Student: The helical edge of this site holds a cysteine, with greasy strands alongside. What protein is it?

Tutor: A glycosyltransferase family 2 protein from Phascolarctobacterium, possibly just one domain. Every structure and binding effect here is inferred by computation, not observed.

Student: The target sequence is: MNKEPLINIIVPVYNTEKYIRKCLDSIVNQTYRNLEIILVDDGSTDSSGDICDEYAHKDARIKVIHKENGGVSSARNAALDLCTPGGGTSLPLLTVMIG

The starting binder, a nanobody numbered sequentially along its chain, is: QVQLQESGGGLVQAGGSLRVSCAASGRTDYIQAMAWFRQAPGKEREFLAAMYSFGGAVYGDSVRGRFTISRDYAKNSVDLQLDGLRPEDTAVYYCAAVTGYIEDYGVNIEPYWGQGTQVTVSS

Predicted starting complex, target first:
């Protein structure tokens, strides 16, 4: 296969300022490079949302959604609405739980 | 490690149906999604459908309404029902899986591919 398919990574984020940098560093440094990374700040009250925005400015594969807190299922659903799994070669992904 | 084995391909006449199956073995508890792709000669690999571990399914635009993805929990397999087949559906059909887990606050992601099963639709 000459072209790797796009993998979507969905990361619900809620009040995880202590851990989120390590998590995001691990994602952006994956050896699999063809990623679409969707961070869903589920109404964080700490610096988690600002950290998400910081990473999105540094890596074009990262998109951030800021929403009111609604729990992990609502965060995942918001990210899925942004993903276009039927577009091209996407391999829909993974909800990574933080917090 | 995860191993994927596709089955159910073959030759069928236009308008017919086939069911392709993907069985997963190995460390399957970390699988977050399983998906079907196809690749026809001279074309790029095309996404068809995916089934998430949380139970949702999504479909590619070209096959919406004709193909149905389902999970067999007893066999730990993901099947794709191919209905209303046309000659342009002729391709190698590939199963894929993505594993993911968190260890020490780091994310570990790994994709896996099957070897493919040939589907040929005659006029």
């Amino acid at each position: 296969m000459n072209k790797e398919p796009l993998i979507n990574i969905i990361v619900p984020v809620y009040n995880t300022e202590k851990y989120i940098r390590k998590c995001l560093d691990s994602i952006v440094n994956q050896t699999y490079r063809n990623l679409e990374i969707i961070l869903v700040d589920d109404g964080s009250t700490d610096s988690s949302g600002d950290i998400c925005d910081e990473y999105a400015h540094k890596d074009a594969r990262i998109k951030v959604i800021h929403k009111e807190n609604g729990g992990v299922s609502s965060a995942r659903n918001a990210a899925l609405d942004l993903c276009t799994p039927g577009g091209g070669t996407s391999l829909p992904l993974l909800t990574v739980m933080i917090g | 490690q995860v191993q994927l084995q596709e089955s159910g391909g073959g030759l069928v006449q236009a308008g017919g149906s086939l069911r392709v199956s993907c069985a997963a073995s190995g460390r399957t508890d970390y699988i977050q999604a399983m998906a079907w792709f196809r690749q026809a000669p001279g074309k790029e690999r095309e996404f068809l459908a995916a089934m998430y571990s949380f139970g949702g399914a999504v479909y590619g635009d070209s096959v919406r309404g004709r193909f149905t993805i389902s999970r067999d929990y007893a066999k730990n397999s993901v099947d794709l029902q191919l209905d209303g087949l046309r000659p342009e559906d002729t391709a190698v059909y590939y199963c894929a899986a993505v594993t993911g887990y968190i260890e020490d606050y780091g994310v570990n992601i790994e994709p896996y591919w099957g070897q493919g099963t040939q589907v040929t639709v005659s006029s």

Each round alters the template, the best binder so far. The first substitution is G106T, in CDR3, where glycine only grazes target Ser26. Does it make a better binder?

Tutor: Yes, the predictions say so. Thr106 rests against Ser26, probably supplying surface that glycine lacks, although binder Tyr105 loses target Lys22. This becomes the template.

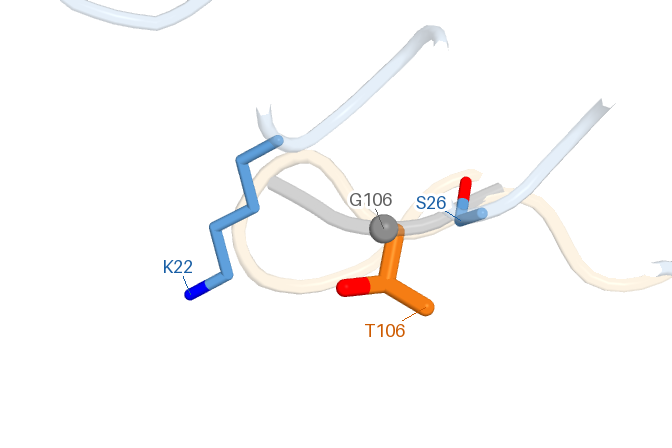
G106T near target Lys22 and Ser26, with the old side chain gray, the new one orange and target residues blue. Each close-up shows one of several predicted models, with close polar atoms joined by dashes; some don't hold up in repeat predictions, and the text doesn't count them.

Student: Binder Val107 touches target Ile27 and Val96, and its backbone hydrogen-bonds to Ser26 and Gln30. Gain, loss or no change from V107W?

Tutor: A large predicted loss. Tryptophan keeps the hydrogen bonds and Ile27 but trades Val96 for Thr95, and the binder moves. The ring is probably too bulky here.

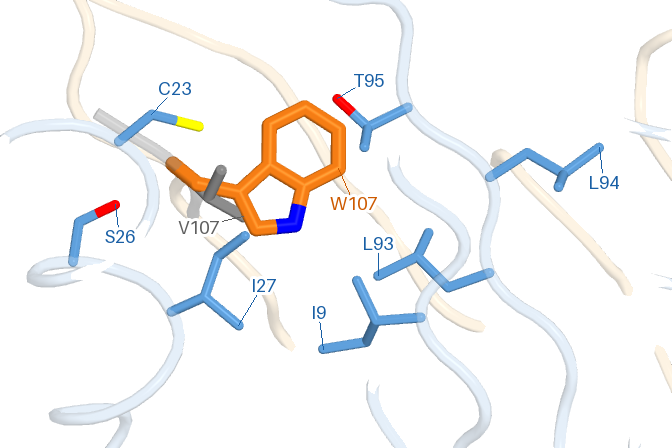
V107W among target Ser26, Ile27 and Thr95.

Student: Next is A33S/M34A/I102L. In CDR1, Ala33 touches target Pro92 and Met34 brushes it; CDR3's Ile102 lies against target Val96. How does this stack up?

Tutor: Roughly level in the model, so the template stays. Ser33 grazes target Leu93, Ala34 has no lasting contact, and Leu102 skims Cys23, Met97 and Ile98. The old contacts seem dispensable.

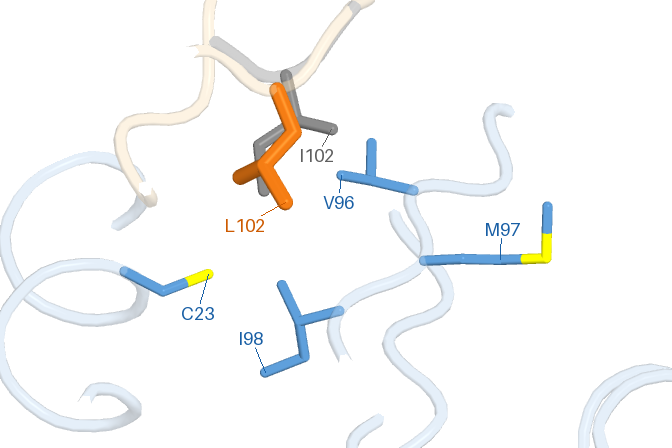
I102L near target Cys23, Val96, Met97 and Ile98.

Student: Y59N/V107I/N108R changes Val107 again, plus CDR2's Tyr59, which has no steady contact, and Asn108, which skims target Gln30. Does affinity improve?

Tutor: No, predicted affinity is about unchanged, and we keep the template. Ile107 retains the backbone bonds and meets target Cys23, Ile27 and Thr95, while the other two stay peripheral. Isoleucine branches like valine, which may explain the tolerance.

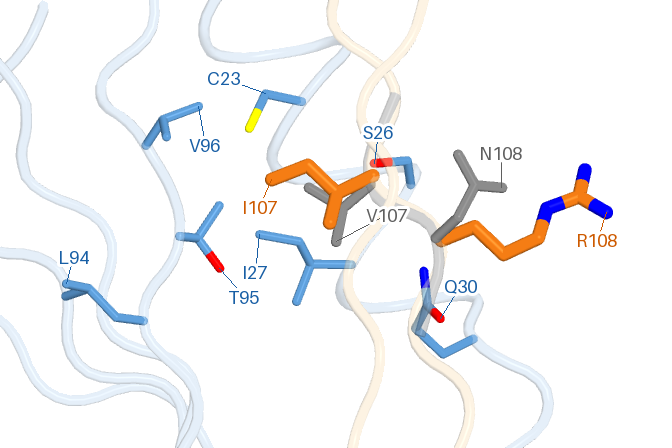
V107I and N108R near target Cys23, Ile27, Gln30 and Thr95.

Student: Binder Tyr52 sits on target Pro92 and Leu93. Tyr105 sits on target Tyr19 and shares a backbone hydrogen bond with Cys23. Is binding lost with Y52F/Y105K?

Tutor: Yes, predicted binding falls sharply, and no reliable arrangement emerges. Lysine removes a ring and puts positive charge near target Lys22, but the missing hydroxyl at 52 could also matter.

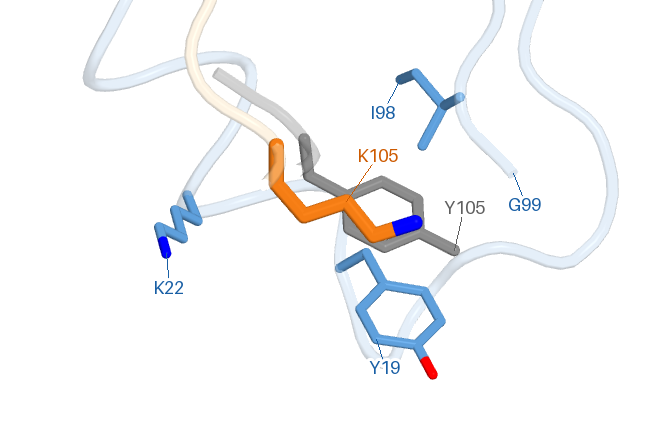
Y105K near target Tyr19 and Lys22.

Student: A35L/Y105F/P111V alters Tyr105 again, with Ala35, which touches target Pro92, and CDR3's Pro111, which touches target Tyr32. Does it affect binding at all?

Tutor: Yes, it weakens it in the model. All three keep their partners, and Leu35 adds target Leu91, so the contacts don't explain the decline.

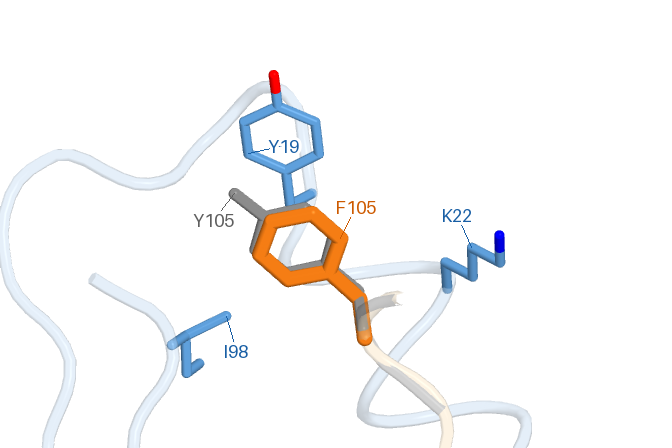
Y105F near target Tyr19, Lys22 and Ile98.

Student: Y105F/V107S/I109T involves Tyr105 on target Tyr19, Val107 on Ile27 and Val96, and Ile109 on Ile9, Gln30 and Leu94. Is this a better binder?

Tutor: No, it is predicted to be much poorer, with no trustworthy placement. Two greasy side chains become small and polar, plausibly leaving the target's hydrophobic patch poorly covered, though no substitution is isolated.

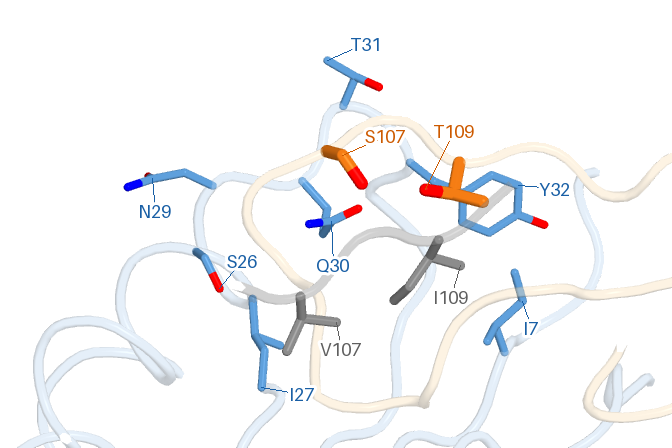
V107S and I109T, overlaid on the template's pose, near target Ile7, Ile27 and Gln30.

Student: Ala35 touches target Pro92, and CDR3's Gly100 just reaches target Leu94. Gain or loss from A35M/G100L?

Tutor: A computed loss. Met35 meets target Pro5, and Leu100 meets Ile9 and Leu94, but the binder shifts and its Phe54 leaves target Arg76. The added bulk may be accommodated at the expense of CDR2.

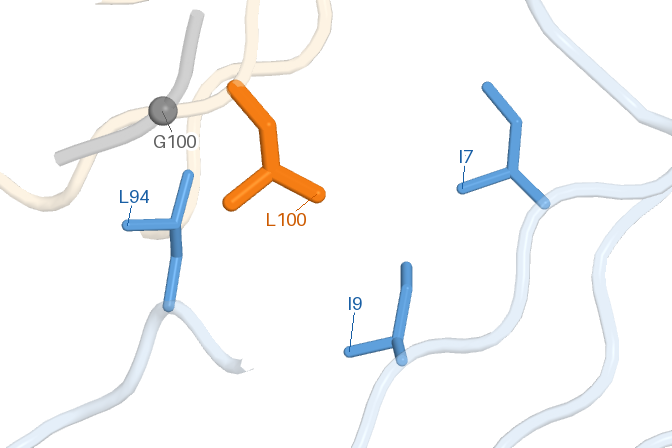
G100L near target Ile7, Ile9 and Leu94.

Student: How does V107L compare, given valine's hold on target Ile27 and Val96?

Tutor: It falls behind in the predictions. Leucine keeps those contacts and the backbone bonds, and also presses on target Ile9 and Gln30. However, binder Ile109 loses Ile9 and binder Val98 loses target Ile7, suggesting that leucine crowds its neighbours.

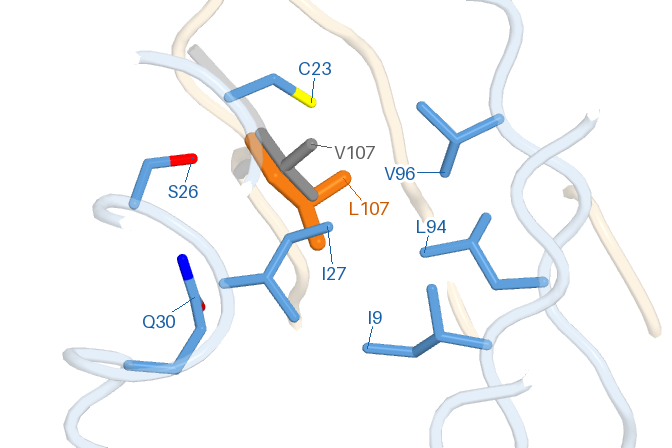
V107L among target Ile9, Ile27, Gln30 and Val96.

Student: Gly100 and Asn108 only brush target Leu94 and Gln30, respectively. Does G100L/N108T raise affinity?

Tutor: Yes, predicted affinity improves, giving a new template. Leu100 covers target Val96 and Ile98, while Thr108 still skims Gln30. The binder resettles, bringing its Phe47 onto target Pro92, Phe54 onto Thr95 and Val98 onto Leu94. Better coverage of the strand probably helps, but leucine's earlier pairing with A35M fared worse, so context matters.

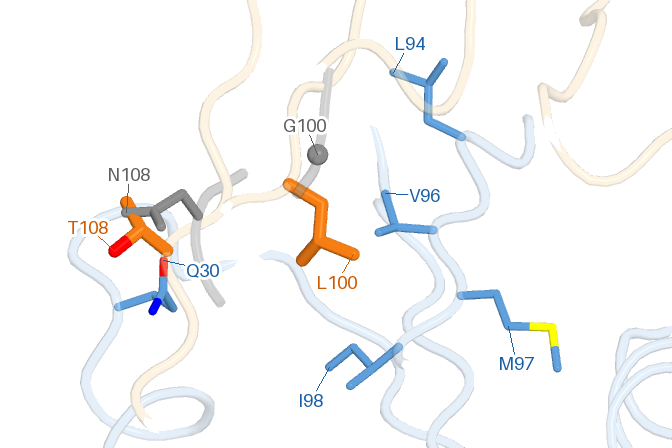
G100L and N108T near target Gln30, Val96 and Ile98.

Student: Tyr105 still has target Tyr19 and the Cys23 backbone bond. Is binding lost with Y105E?

Tutor: Yes, modelled binding declines. Glutamate touches Tyr19 and Lys22 but forms no salt bridge and drops the Cys23 bond. The binder shifts, gaining framework contacts while Phe54 leaves target Thr95. A ring seems to suit this spot better than a charge.

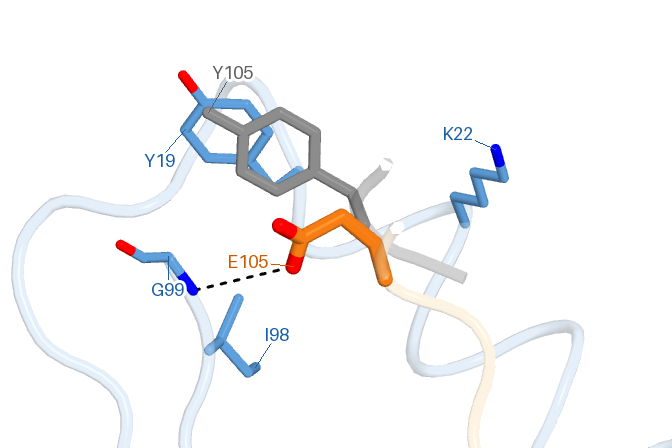
Y105E near target Tyr19 and Lys22.

Student: Now Ala35 touches target Leu94, Tyr52 touches Thr95, and Phe54 touches Arg76, Thr95 and Met97. Does A35G/Y52E/F54A do anything to binding?

Tutor: Yes, it is expected to weaken it. Glu52 forms a salt bridge with Arg76, but Gly35 and Ala54 lose steady contact and the binder moves. The charge pair apparently cannot replace the lost packing.

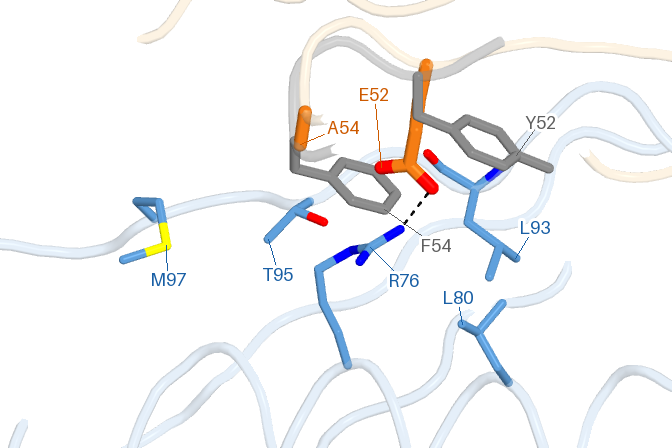
Y52E and F54A near target Arg76, Thr95 and Met97.

Student: Binder Gln32 touches target Val96 and hydrogen-bonds to the Met97 backbone. Binder Val98 touches target Ile7, Leu94 and Val96. Does Q32N/V98H make a better binder?

Tutor: No, a far poorer one by prediction. The binder slides, leaving Asn32 on target Leu94 and His98 on Leu91. Asparagine may be too short for the hydrogen bond, and histidine too polar for that greasy cluster.

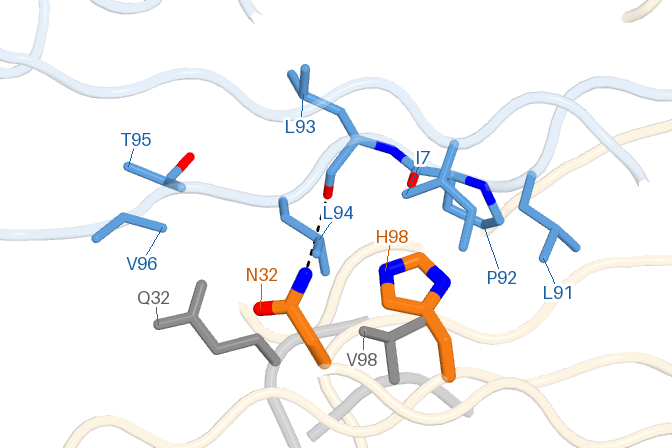
Q32N and V98H near target Ile7, Leu91, Leu94 and Val96.

Student: Leu100 covers target Val96 and Ile98, and Tyr105 has Tyr19 and the Cys23 bond. Gain, loss or no change from L100D/Y105F?

Tutor: A loss, as modelled. Phe105 keeps both partners and adds Ile98, but Asp100 lands on target Leu94 as the binder shifts. A carboxylate against hydrophobic residues is the likelier cause, though phenylalanine may contribute.

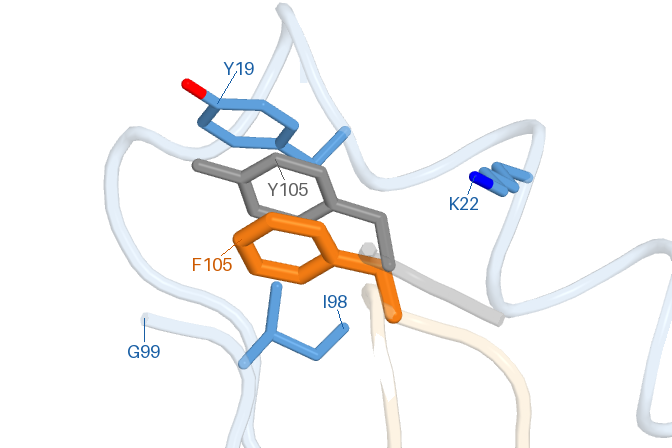
Y105F near target Tyr19 and Ile98.

Student: Thr108 grazes target Gln30, and Pro111 rests on target Tyr32. Where does T108L/P111W stand against the template?

Tutor: Behind it, the model suggests. Leu108 stays marginal, while Trp111 adds target Ile7 and Leu91. The binder shifts, with its Val98 losing Ile7 and Phe54 losing Thr95, so the large ring may displace useful packing.

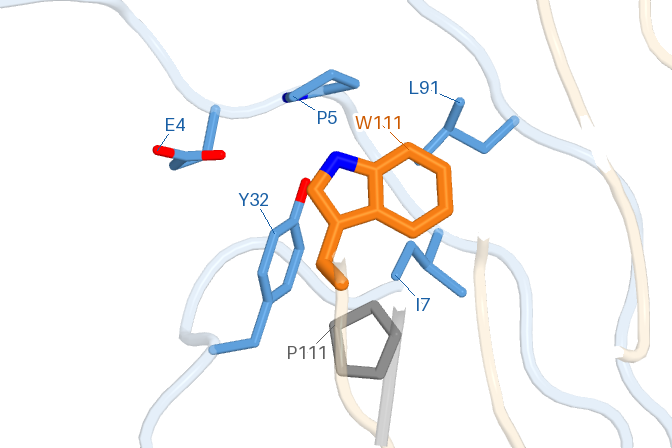
P111W near target Ile7, Tyr32 and Leu91.

Student: V58A/Y105W/P111L changes CDR2's Val58, which has no lasting contact, Tyr105 at target Tyr19 and Cys23, and Pro111 at target Tyr32. Does affinity rise?

Tutor: Yes, predicted affinity improves, and this becomes the template. Trp105 adds target Thr16 and Leu111 adds Pro5, both keeping the old contacts, while Ala58 stays clear. Extending the packing without moving the binder probably helps, though the credit can't be divided.

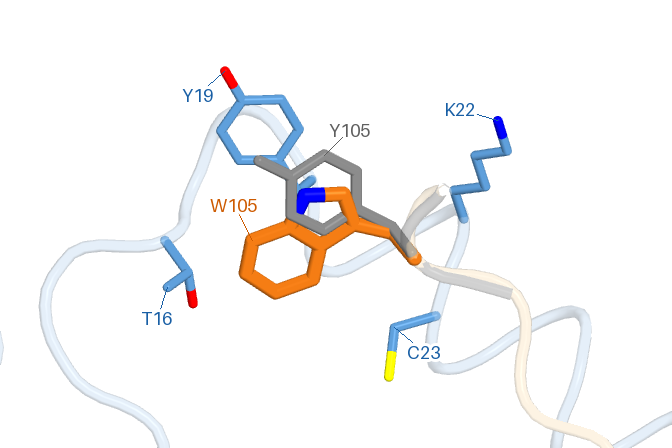
Y105W near target Thr16, Tyr19 and Cys23.

Student: Phe54 now touches target Arg76, Leu80, Thr95 and Met97. Val107 touches target Ile27 and Ile98 and keeps its backbone bonds. Is binding lost with F54D/V107Y?

Tutor: Yes, computed binding declines. Asp54 retains only Arg76, through a salt bridge. Tyr107 adds target Cys23, but binder Ile102 loses Ile98 and Trp105 loses Thr16. Lost ring packing and crowding could both contribute.

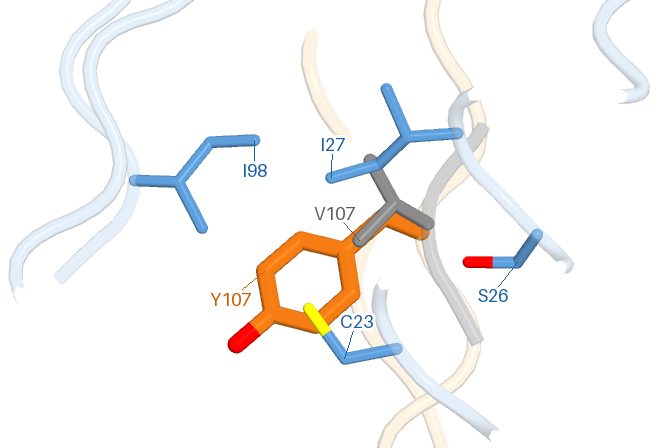
V107Y among target Cys23, Ser26, Ile27 and Ile98.

Student: Which design is best overall?

Tutor: The one carrying V58A/G100L/Y105W/G106T/N108T/P111L, predicted to bind far better than the start, with a confidently modelled interface. Its sequence is: QVQLQESGGGLVQAGGSLRVSCAASGRTDYIQAMAWFRQAPGKEREFLAAMYSFGGAAYGDSVRGRFTISRDYAKNSVDLQLDGLRPEDTAVYYCAAVTLYIEDWTVTIELYWGQGTQVTVSS

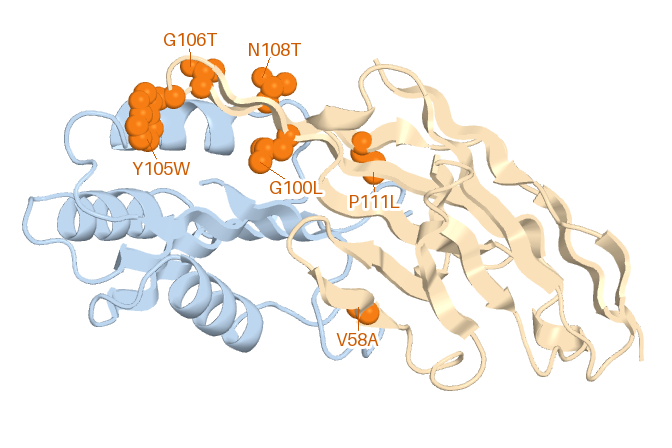
The final complex, with the target pale blue, the binder pale orange and side chains that differ from the start as orange spheres.

Student: So what does this target want from a binder?

Tutor: The predictions favor a CDR3 whose backbone bonds to target Lys22, Cys23, Ser26 and Gln30. Along it, they favor tryptophan at binder position 105 against target Tyr19, threonine at 106 against Ser26, and compact, branched valine or isoleucine at 107 against Ile27. Aliphatic side chains at 98, 100, 109 and 111 cover the target's hydrophobic strands and the nearby Pro5 and Tyr32. Binder Gln32 holds the Met97 backbone, and rings at 52 and 54 cover Thr95, with Phe54 reaching Arg76 and Leu80.

The predictions argue against leucine or rings at 107 and charge at 105. With less certainty, since these substitutions came in groups, they also discourage polar residues at 98, 100, 107 or 109, extra bulk at 35, tryptophan at 111, and trading the CDR2 rings for a salt bridge.